Mutational analysis of a minibinder against nucleoid-associated protein DCX21_04910

The target is the nucleoid-associated protein DCX21_04910 from Eubacteriales.

Target sequence: MGKRGGYAGGMPGNMANIMKQAQKMQQKMEETNKSVDEMECSASSGGGAVTAVVNGKREFVSIKISPDAVDPDDVETLEDLVLAAVNEAMKKMEETRSEEMAKVTGGFGGFSGGGFPF

Starting binder: SPPPSPALRVVREFGGLLADLISEIREALESMPREEIRKLLEEARKLIQFAKSLAERSMRIKFSPEEAEEVRRIFRELERRYREVLREFLRR

Predicted complex (target, then binder):
């Protein structure tokens, strides 16, 4: 009596759903990466003495230095302020990518969440 | 205790989905045409490689040492399972 769905060109229904979900998640992750690449993050050091802006491609877009931070007799302080600003801007960008990527979760119904070895 | 990082949640969810896919392909080895299984294995391979690329980018920056080890375990296990299914496929 059983169904003779003997057409060999199709995936089983459960596998088709899983593959579709995986491919959709991949697509959303790729779209998210492209979106984040166009975002910018900024950070300042020394109370605004130096401001750095970085984009999601990890390219620094600008560095603005207040004239008040420029002391020819103390270049080392300026160097430290620049390092602090650029490092913090990059940290913010990395956090932004992670947060945007996390938005891809929560819409997919995988069954192995509790059953995967972890 | 802090919640898992946003990146770890993505890796866990996608990894679980890929594990399910690999399991379904293994169960279908005897019941689907060989050419269809080959296509499924190639698609699974691409998805696993994509996930590794994404996780590697994130692991250097956002994961605690404990979370980074979990991510490595996830992908080692996915690759192990994929390779077992591929070997079973090739023996046919």
């Amino acid at each position: 009596m059983g169904k003779r769905g003997g057409y060999a060109g199709g995936m089983p229904g459960n596998m088709a759903n899983i593959m579709k979900q995986a491919q959709k998640m991949q697509q959303k992750m790729e779209e998210t990466n492209k979106s984040v690449d166009e975002m910018e993050c900024s950070a300042s050091s020394g109370g605004g003495a130096v401001t750095a802006v970085v984009n999601g491609k990890r390219e620094f877009v600008s560095i603005k230095i207040s004239p008040d931070a420029v002391d020819p007799d103390d270049v080392e302080t300026l160097e430290d302020l620049v390092l602090a600003a650029v490092n913090e801007a990059m940290k913010k960008m990395e956090e932004t990518r992670s947060e945007e990527m996390a938005k891809v979760t929560g819409g997919f119904g995988g069954f192995s969440g509790g059953g995967f070895p972890f | 205790s802090p919640p898992p990082s946003p990146a770890l949640r993505v890796v866990r969810e996608f990894g679980g989905l890929l594990a399910d896919l690999i399991s379904e392909i293994r169960e279908a080895l005897e019941s689907m045409p060989r050419e269809e299984i080959r296509k499924l294995l190639e698609e699974a391979r691409k998805l696993i490689q994509f996930a590794k690329s994404l996780a590697e980018r994130s692991m250097r920056i956002k994961f605690s040492p404990e979370e980074a080890e979990e991510v490595r375990r996830i992908f080692r296990e996915l690759e192990r399972r994929y390779r077992e299914v591929l070997r079973e496929f090739l023996r046919r």

All structures and binding outcomes here come from computation, not experiment.

Round 1 introduces A19N/E24F/F50I into the binder. A19 touches target F116, E24 hydrogen-bonds to target N14 beside M15 and I18, and F50 rests on target Q26, M29 and E30. The model suggests that these mutations leave affinity far lower than before. No reliable pose emerges, so contacts cannot explain the loss.

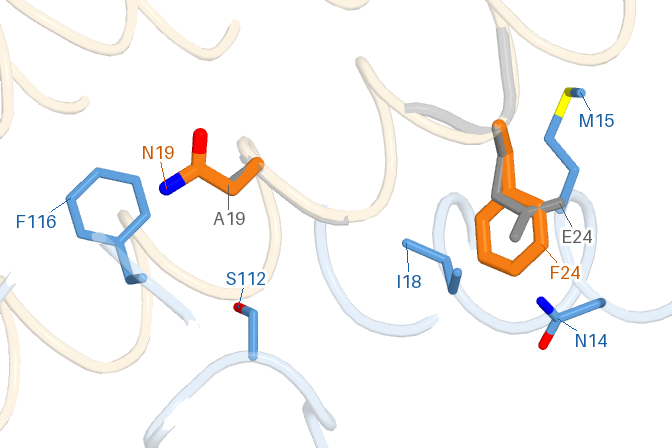
E24F and A19N overlaid on the parent pose near target N14, M15, I18 and F116, with old side chains gray, new ones orange and target residues blue. Here and below, any dashes link polar atoms that lie close in one sampled model; the text goes by what most predictions agree on, which may be fewer bonds.

Round 2 tests E24M/F50Y/R81L on the starting binder, revisiting two sites and adding R81, which grazes target F116 and P117. There is reason to expect much weaker binding. M24 cannot keep the hydrogen bond to target N14, and target I18 and M29 both lose packing, any of which may contribute.

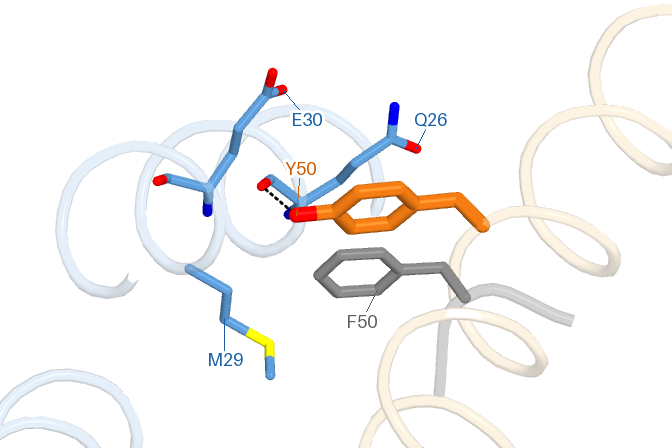
F50Y with target Q26, M29 and E30.

Round 3 applies V10I/L40N/L54Q to the starting binder. V10 contacts target M29, M101 and T105, L40 target M11 and M15, and L54 target M29. In terms of predicted binding, the set is an improvement, and it becomes the parent. The larger I10 keeps valine's partners, N40 meets target M15 and M19, and Q54 adds a hydrogen bond to target N33. Fuller packing and the new bond plausibly help, though neither is isolated.

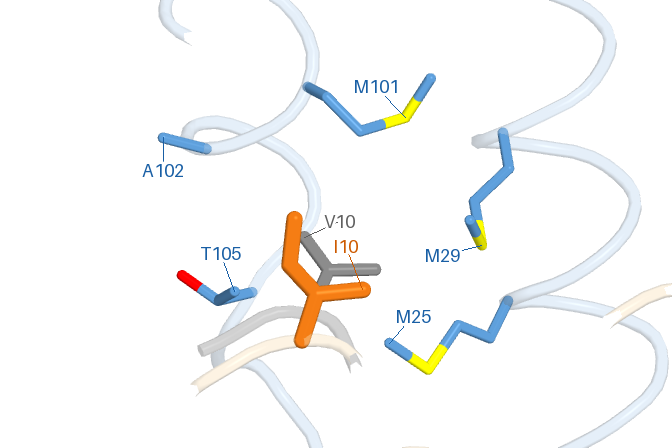
V10I with target M29, M101 and T105.

Round 4 makes R12E/E13D/S58R. R12 brushes target G115 and F116, and S58 hydrogen-bonds to target E94. E13 lies against target M25, T105 and F108 and bonds to the G106 backbone. The model suggests that affinity falls. The shorter D13 touches only target F111, and the new arginine approaches target R97, where repulsion is likely.

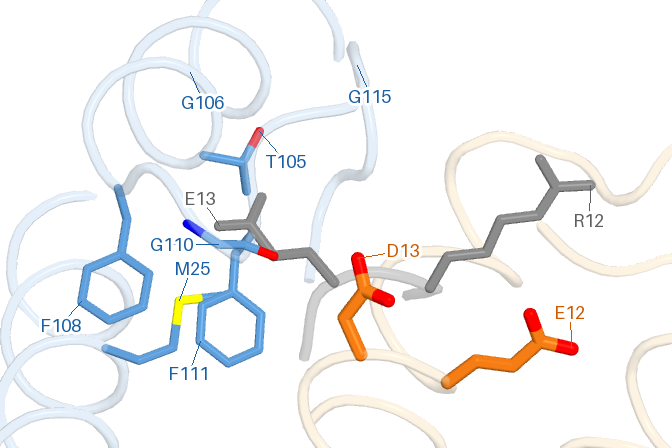
E13D and R12E with target T105, G106, F108 and F111.

Round 5 tries R12N/L17K/E77R. Besides the peripheral R12, it replaces L17, on target Q21, F108 and F111, and E77, on target F116 and F118. Binding is expected to weaken. K17 hydrogen-bonds to target Q21 but leaves both rings, and R77 only skims target F118, suggesting a cost in aromatic packing.

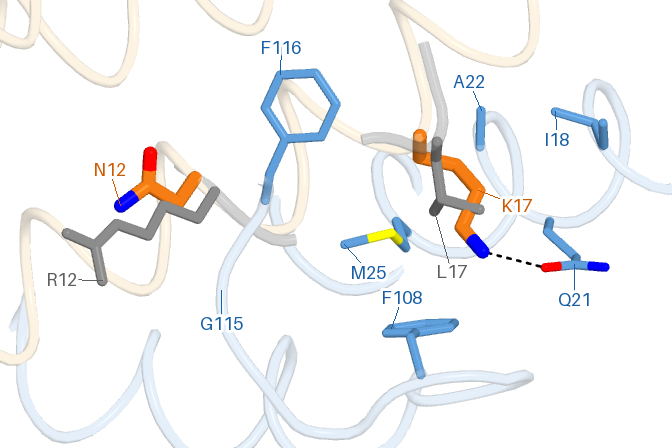
L17K and R12N with target Q21, M25, F108 and F116.

Round 6 introduces F50K/R57F/R73V. F50 covers target Q26, M29 and E30, R57 bonds to target N33 beside R58 and R97, and R73 touches target F118. For predicted binding, this is a large step backward. The pose shifts, and K50 forms a salt bridge with target E30 but leaves M29. That apparently cannot offset the lost packing and the disengagement of binder positions 57 and 73.

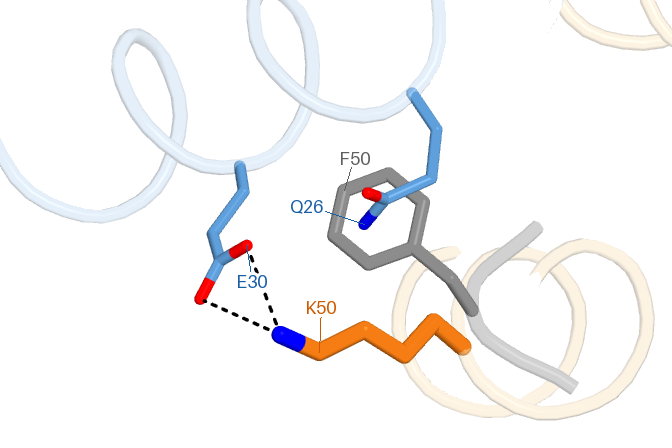
F50K with target Q26 and E30, the parent overlaid on the new pose.

Round 7 tests I10T/F14I/L78Y. I10 sits among target M29, M101 and T105, F14 spans target A22, M25, Q26 and M29, and L78 meets target F116. The model suggests far lower affinity. T10 hydrogen-bonds to target T105 but loses both methionines, I14 retains only target M29, and Y78 makes no lasting contact. Reduced hydrophobic burial is the likely cause.

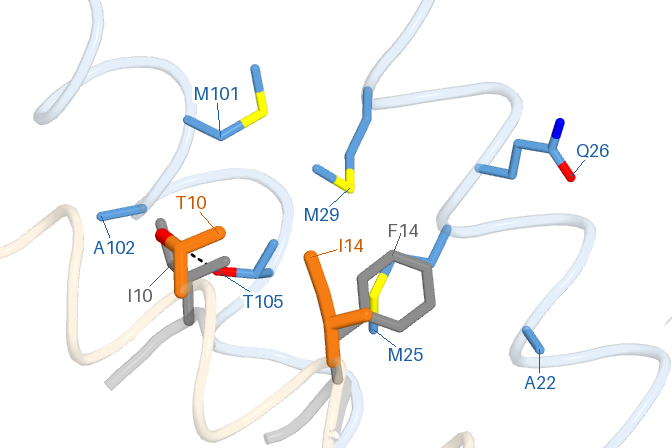
I10T and F14I with target M25, M29, M101 and T105.

Round 8 combines F14L/L17M/E77R, at residues facing target A22 to M29, target Q21, F108 and F111, and target F116 and F118, respectively. There is reason to expect much weaker binding. L14 keeps target A22 and Q26, M17 trades target F111 for A22 and M25, and R77 keeps only target F116. Binder E13 also loses its backbone bond, so several losses may add up.

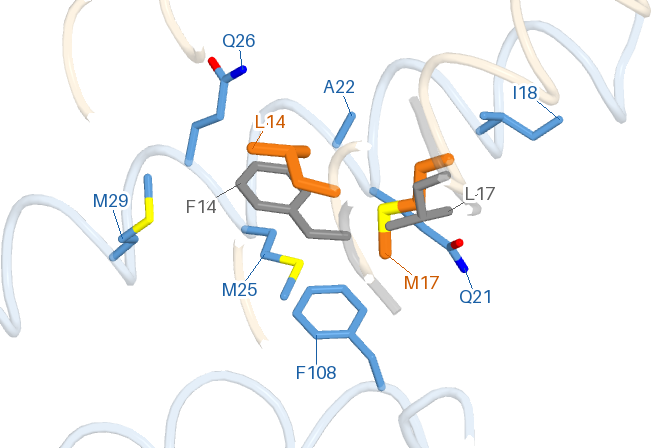
L17M and F14L with target Q21, A22, M25 and Q26.

Round 9 makes E13A/L21F/F50I. E13 bonds to target G106, L21 contacts target I18 and M19, and F50 covers target Q26, M29 and E30. In modelled binding, this is a major setback. F21 adds target M15, but A13 touches only target F111 and I50 only target Q26. The two smaller side chains probably give up too much surface.

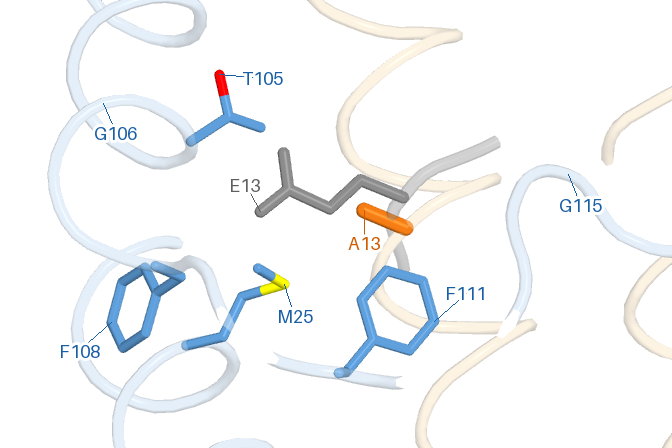
E13A with target T105, G106, F108 and F111.

Round 10 tries G16A/L18M/N40L. G16 and L18 lightly touch target F116 and A22, respectively, while N40 meets target M15 and M19. The model suggests that affinity drops. M18 settles on target A22 and L40 returns to target M11 and M15. The pose shifts, however, and the accompanying loss of binder I10's contact with target M101 may matter.

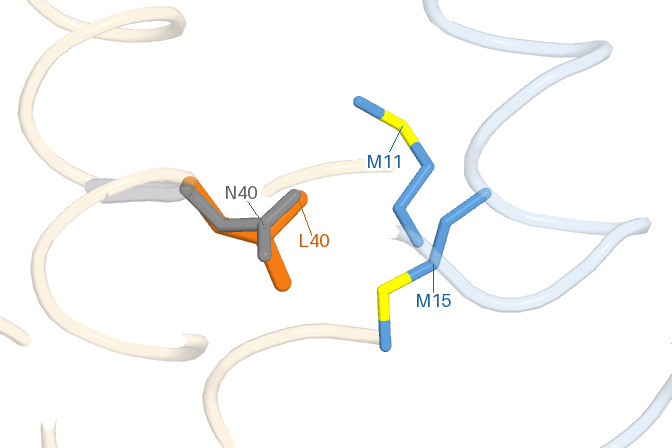
N40L with target M11 and M15, the parent overlaid on the new pose.

Round 11 introduces I10A/E13R/E36M. I10 and E13 share the patch around target T105, whereas E36 has no stable partner. Weaker binding is expected. A10 reaches only target T105, R13 makes glancing contacts and M36 stays unengaged. As with threonine, a small residue at binder position 10 seems to leave target M29 and M101 poorly covered.

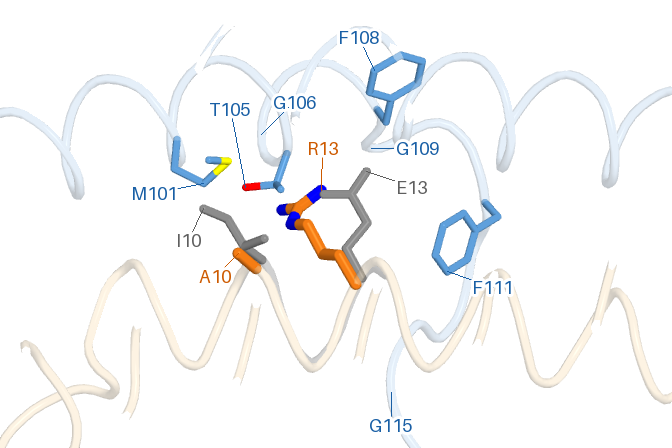
E13R and I10A with target M101, T105 and G106.

Round 12 tests E13K/L21D/R73L, replacing partners of target G106, of target I18 and M19, and of target F118, respectively. In predicted binding, the variant falls far behind the parent. Without a dependable pose the cause is uncertain, although burying aspartate against nonpolar residues is generally costly.

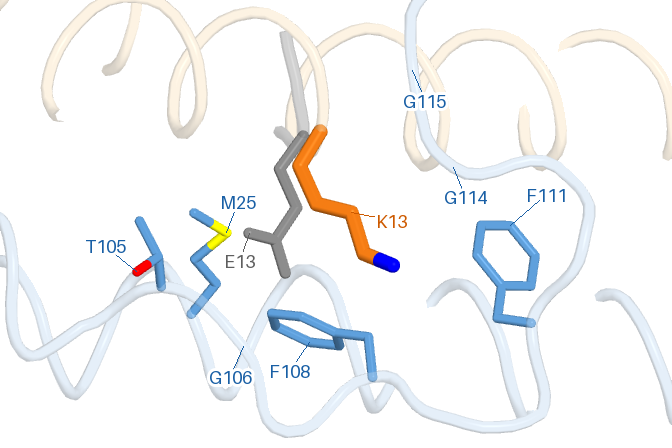
E13K overlaid on the parent pose near target M25, T105, G106 and F108.

Round 13 makes E13S/F50Y/R73V, at residues contacting the target's T105 patch, its Q26, M29 and E30, and its F118, respectively. The model suggests that affinity stays about where it was, and the parent is kept. S13 retains target T105, Y50 all three partners and V73 target F118. Tyrosine appears to preserve ring packing, and the bond to target G106 seems dispensable.

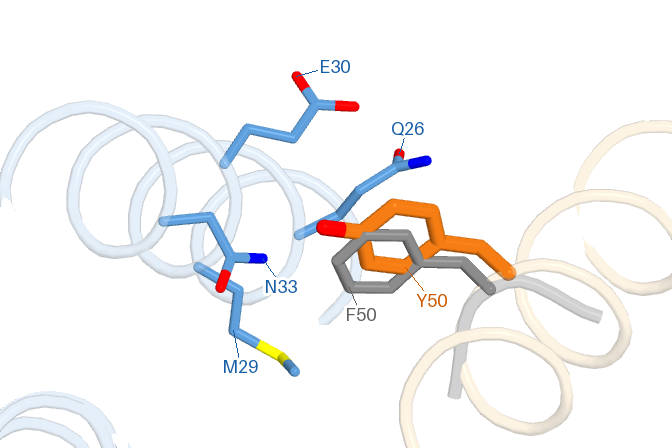
F50Y with target Q26, M29, E30 and N33.

Round 14 tries L21F/E36Q/L47R. L21 touches target I18 and M19, E36 is unengaged, and L47 lies on target A22, Q23 and Q26. There is reason to expect weaker binding. F21 adds target M15, Q36 reaches target G10, and R47 bonds to target Q26 but leaves A22. Binder I10, E24 and N40 each lose a contact, so the added bulk may disturb the fit.

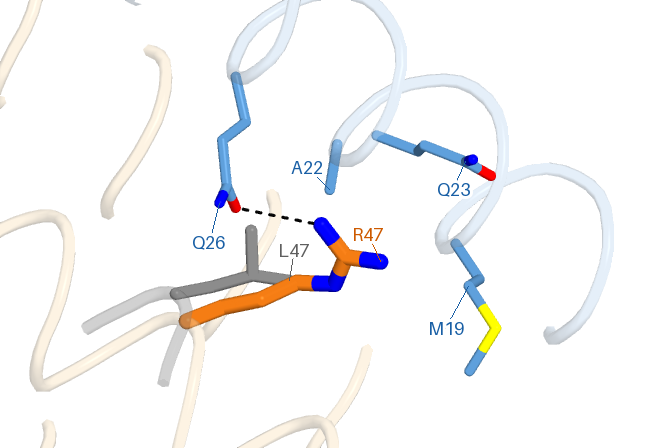
L47R with target A22, Q23 and Q26.

Round 15 introduces F14L/I61H/K62Q. F14 spans target A22, M25, Q26 and M29, I61 touches target E94, and K62 lacks a steady partner. In terms of predicted binding, this improves on the parent and replaces it. In a shifted pose, L14 contacts target A22 and M25, H61 hydrogen-bonds to target R58, and Q62 bonds to the backbone of target E94 and S98 while resting on R97. Neutral polar groups plausibly suit this arginine-bearing edge. F14L also appears in round 8, so its own contribution is unclear.

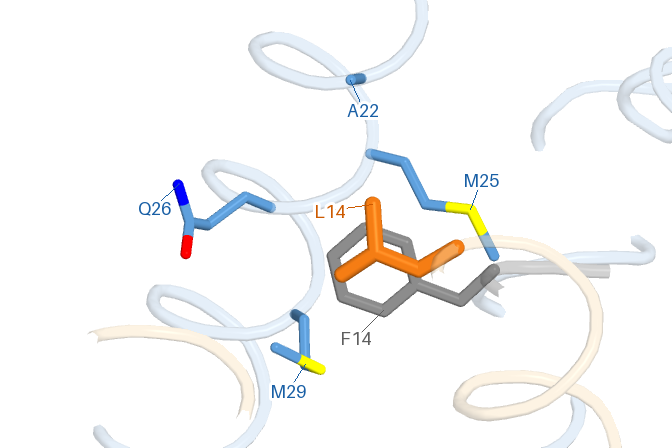
F14L with target A22, M25, Q26 and M29.

Round 16 tests A19L/L47F/L78A. A19 and L78 both touch target F116, and L47 contacts target Q23 and Q26. The model suggests far lower affinity. F47 moves to target A22, and neither L19 nor A78 holds target F116. Releasing that ring probably contributes, as may binder E43's lost bond to target Q23.

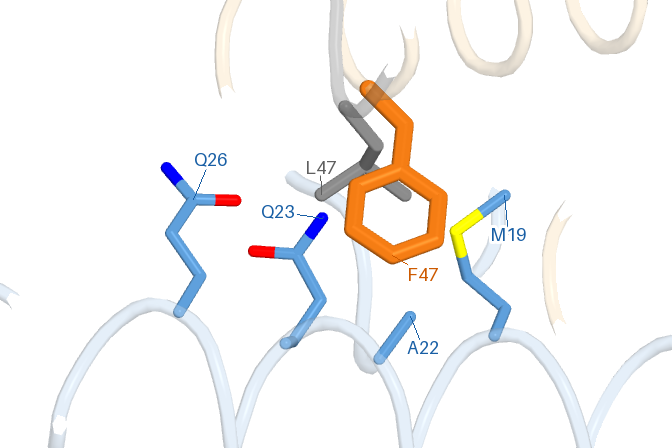
L47F with target A22, Q23 and Q26.

The best design by prediction comes from round 15 and carries V10I/F14L/L40N/L54Q/I61H/K62Q.

Final binder: SPPPSPALRIVRELGGLLADLISEIREALESMPREEIRKNLEEARKLIQFAKSQAERSMRHQFSPEEAEEVRRIFRELERRYREVLREFLRR

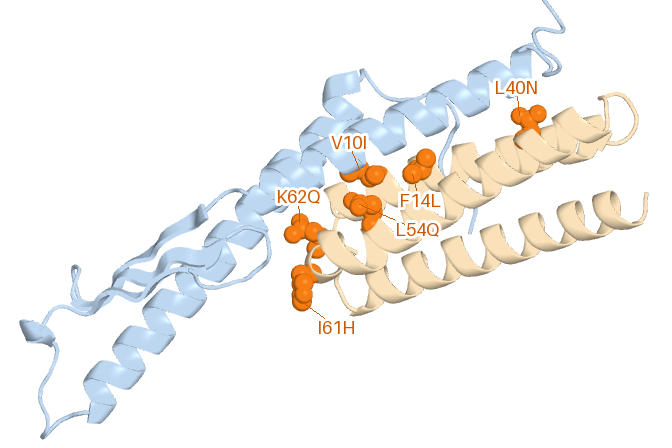
The final complex, with the target pale blue, the binder pale orange and side chains that differ from the start as orange spheres.

The predictions favor a hydrophobic binder face along the target's methionine-rich helices: isoleucine at 10, leucine or phenylalanine at 14, leucines at 17, 21 and 47, and an aromatic ring at 50. Binder A19, I74, E77 and L78 hold target F116. At the margins they favor hydrogen-bonding side chains, with E24, E43, Q54, H61 and Q62 engaging target N14, Q23, N33, R58 and the backbone near R97, respectively. Because mutations always come in groups, the cautions are inferences: avoid shrinking binder position 10, putting charge at 17, 21 or 47, removing the ring at 50, placing positive charge beside target R97, or uncovering target F116.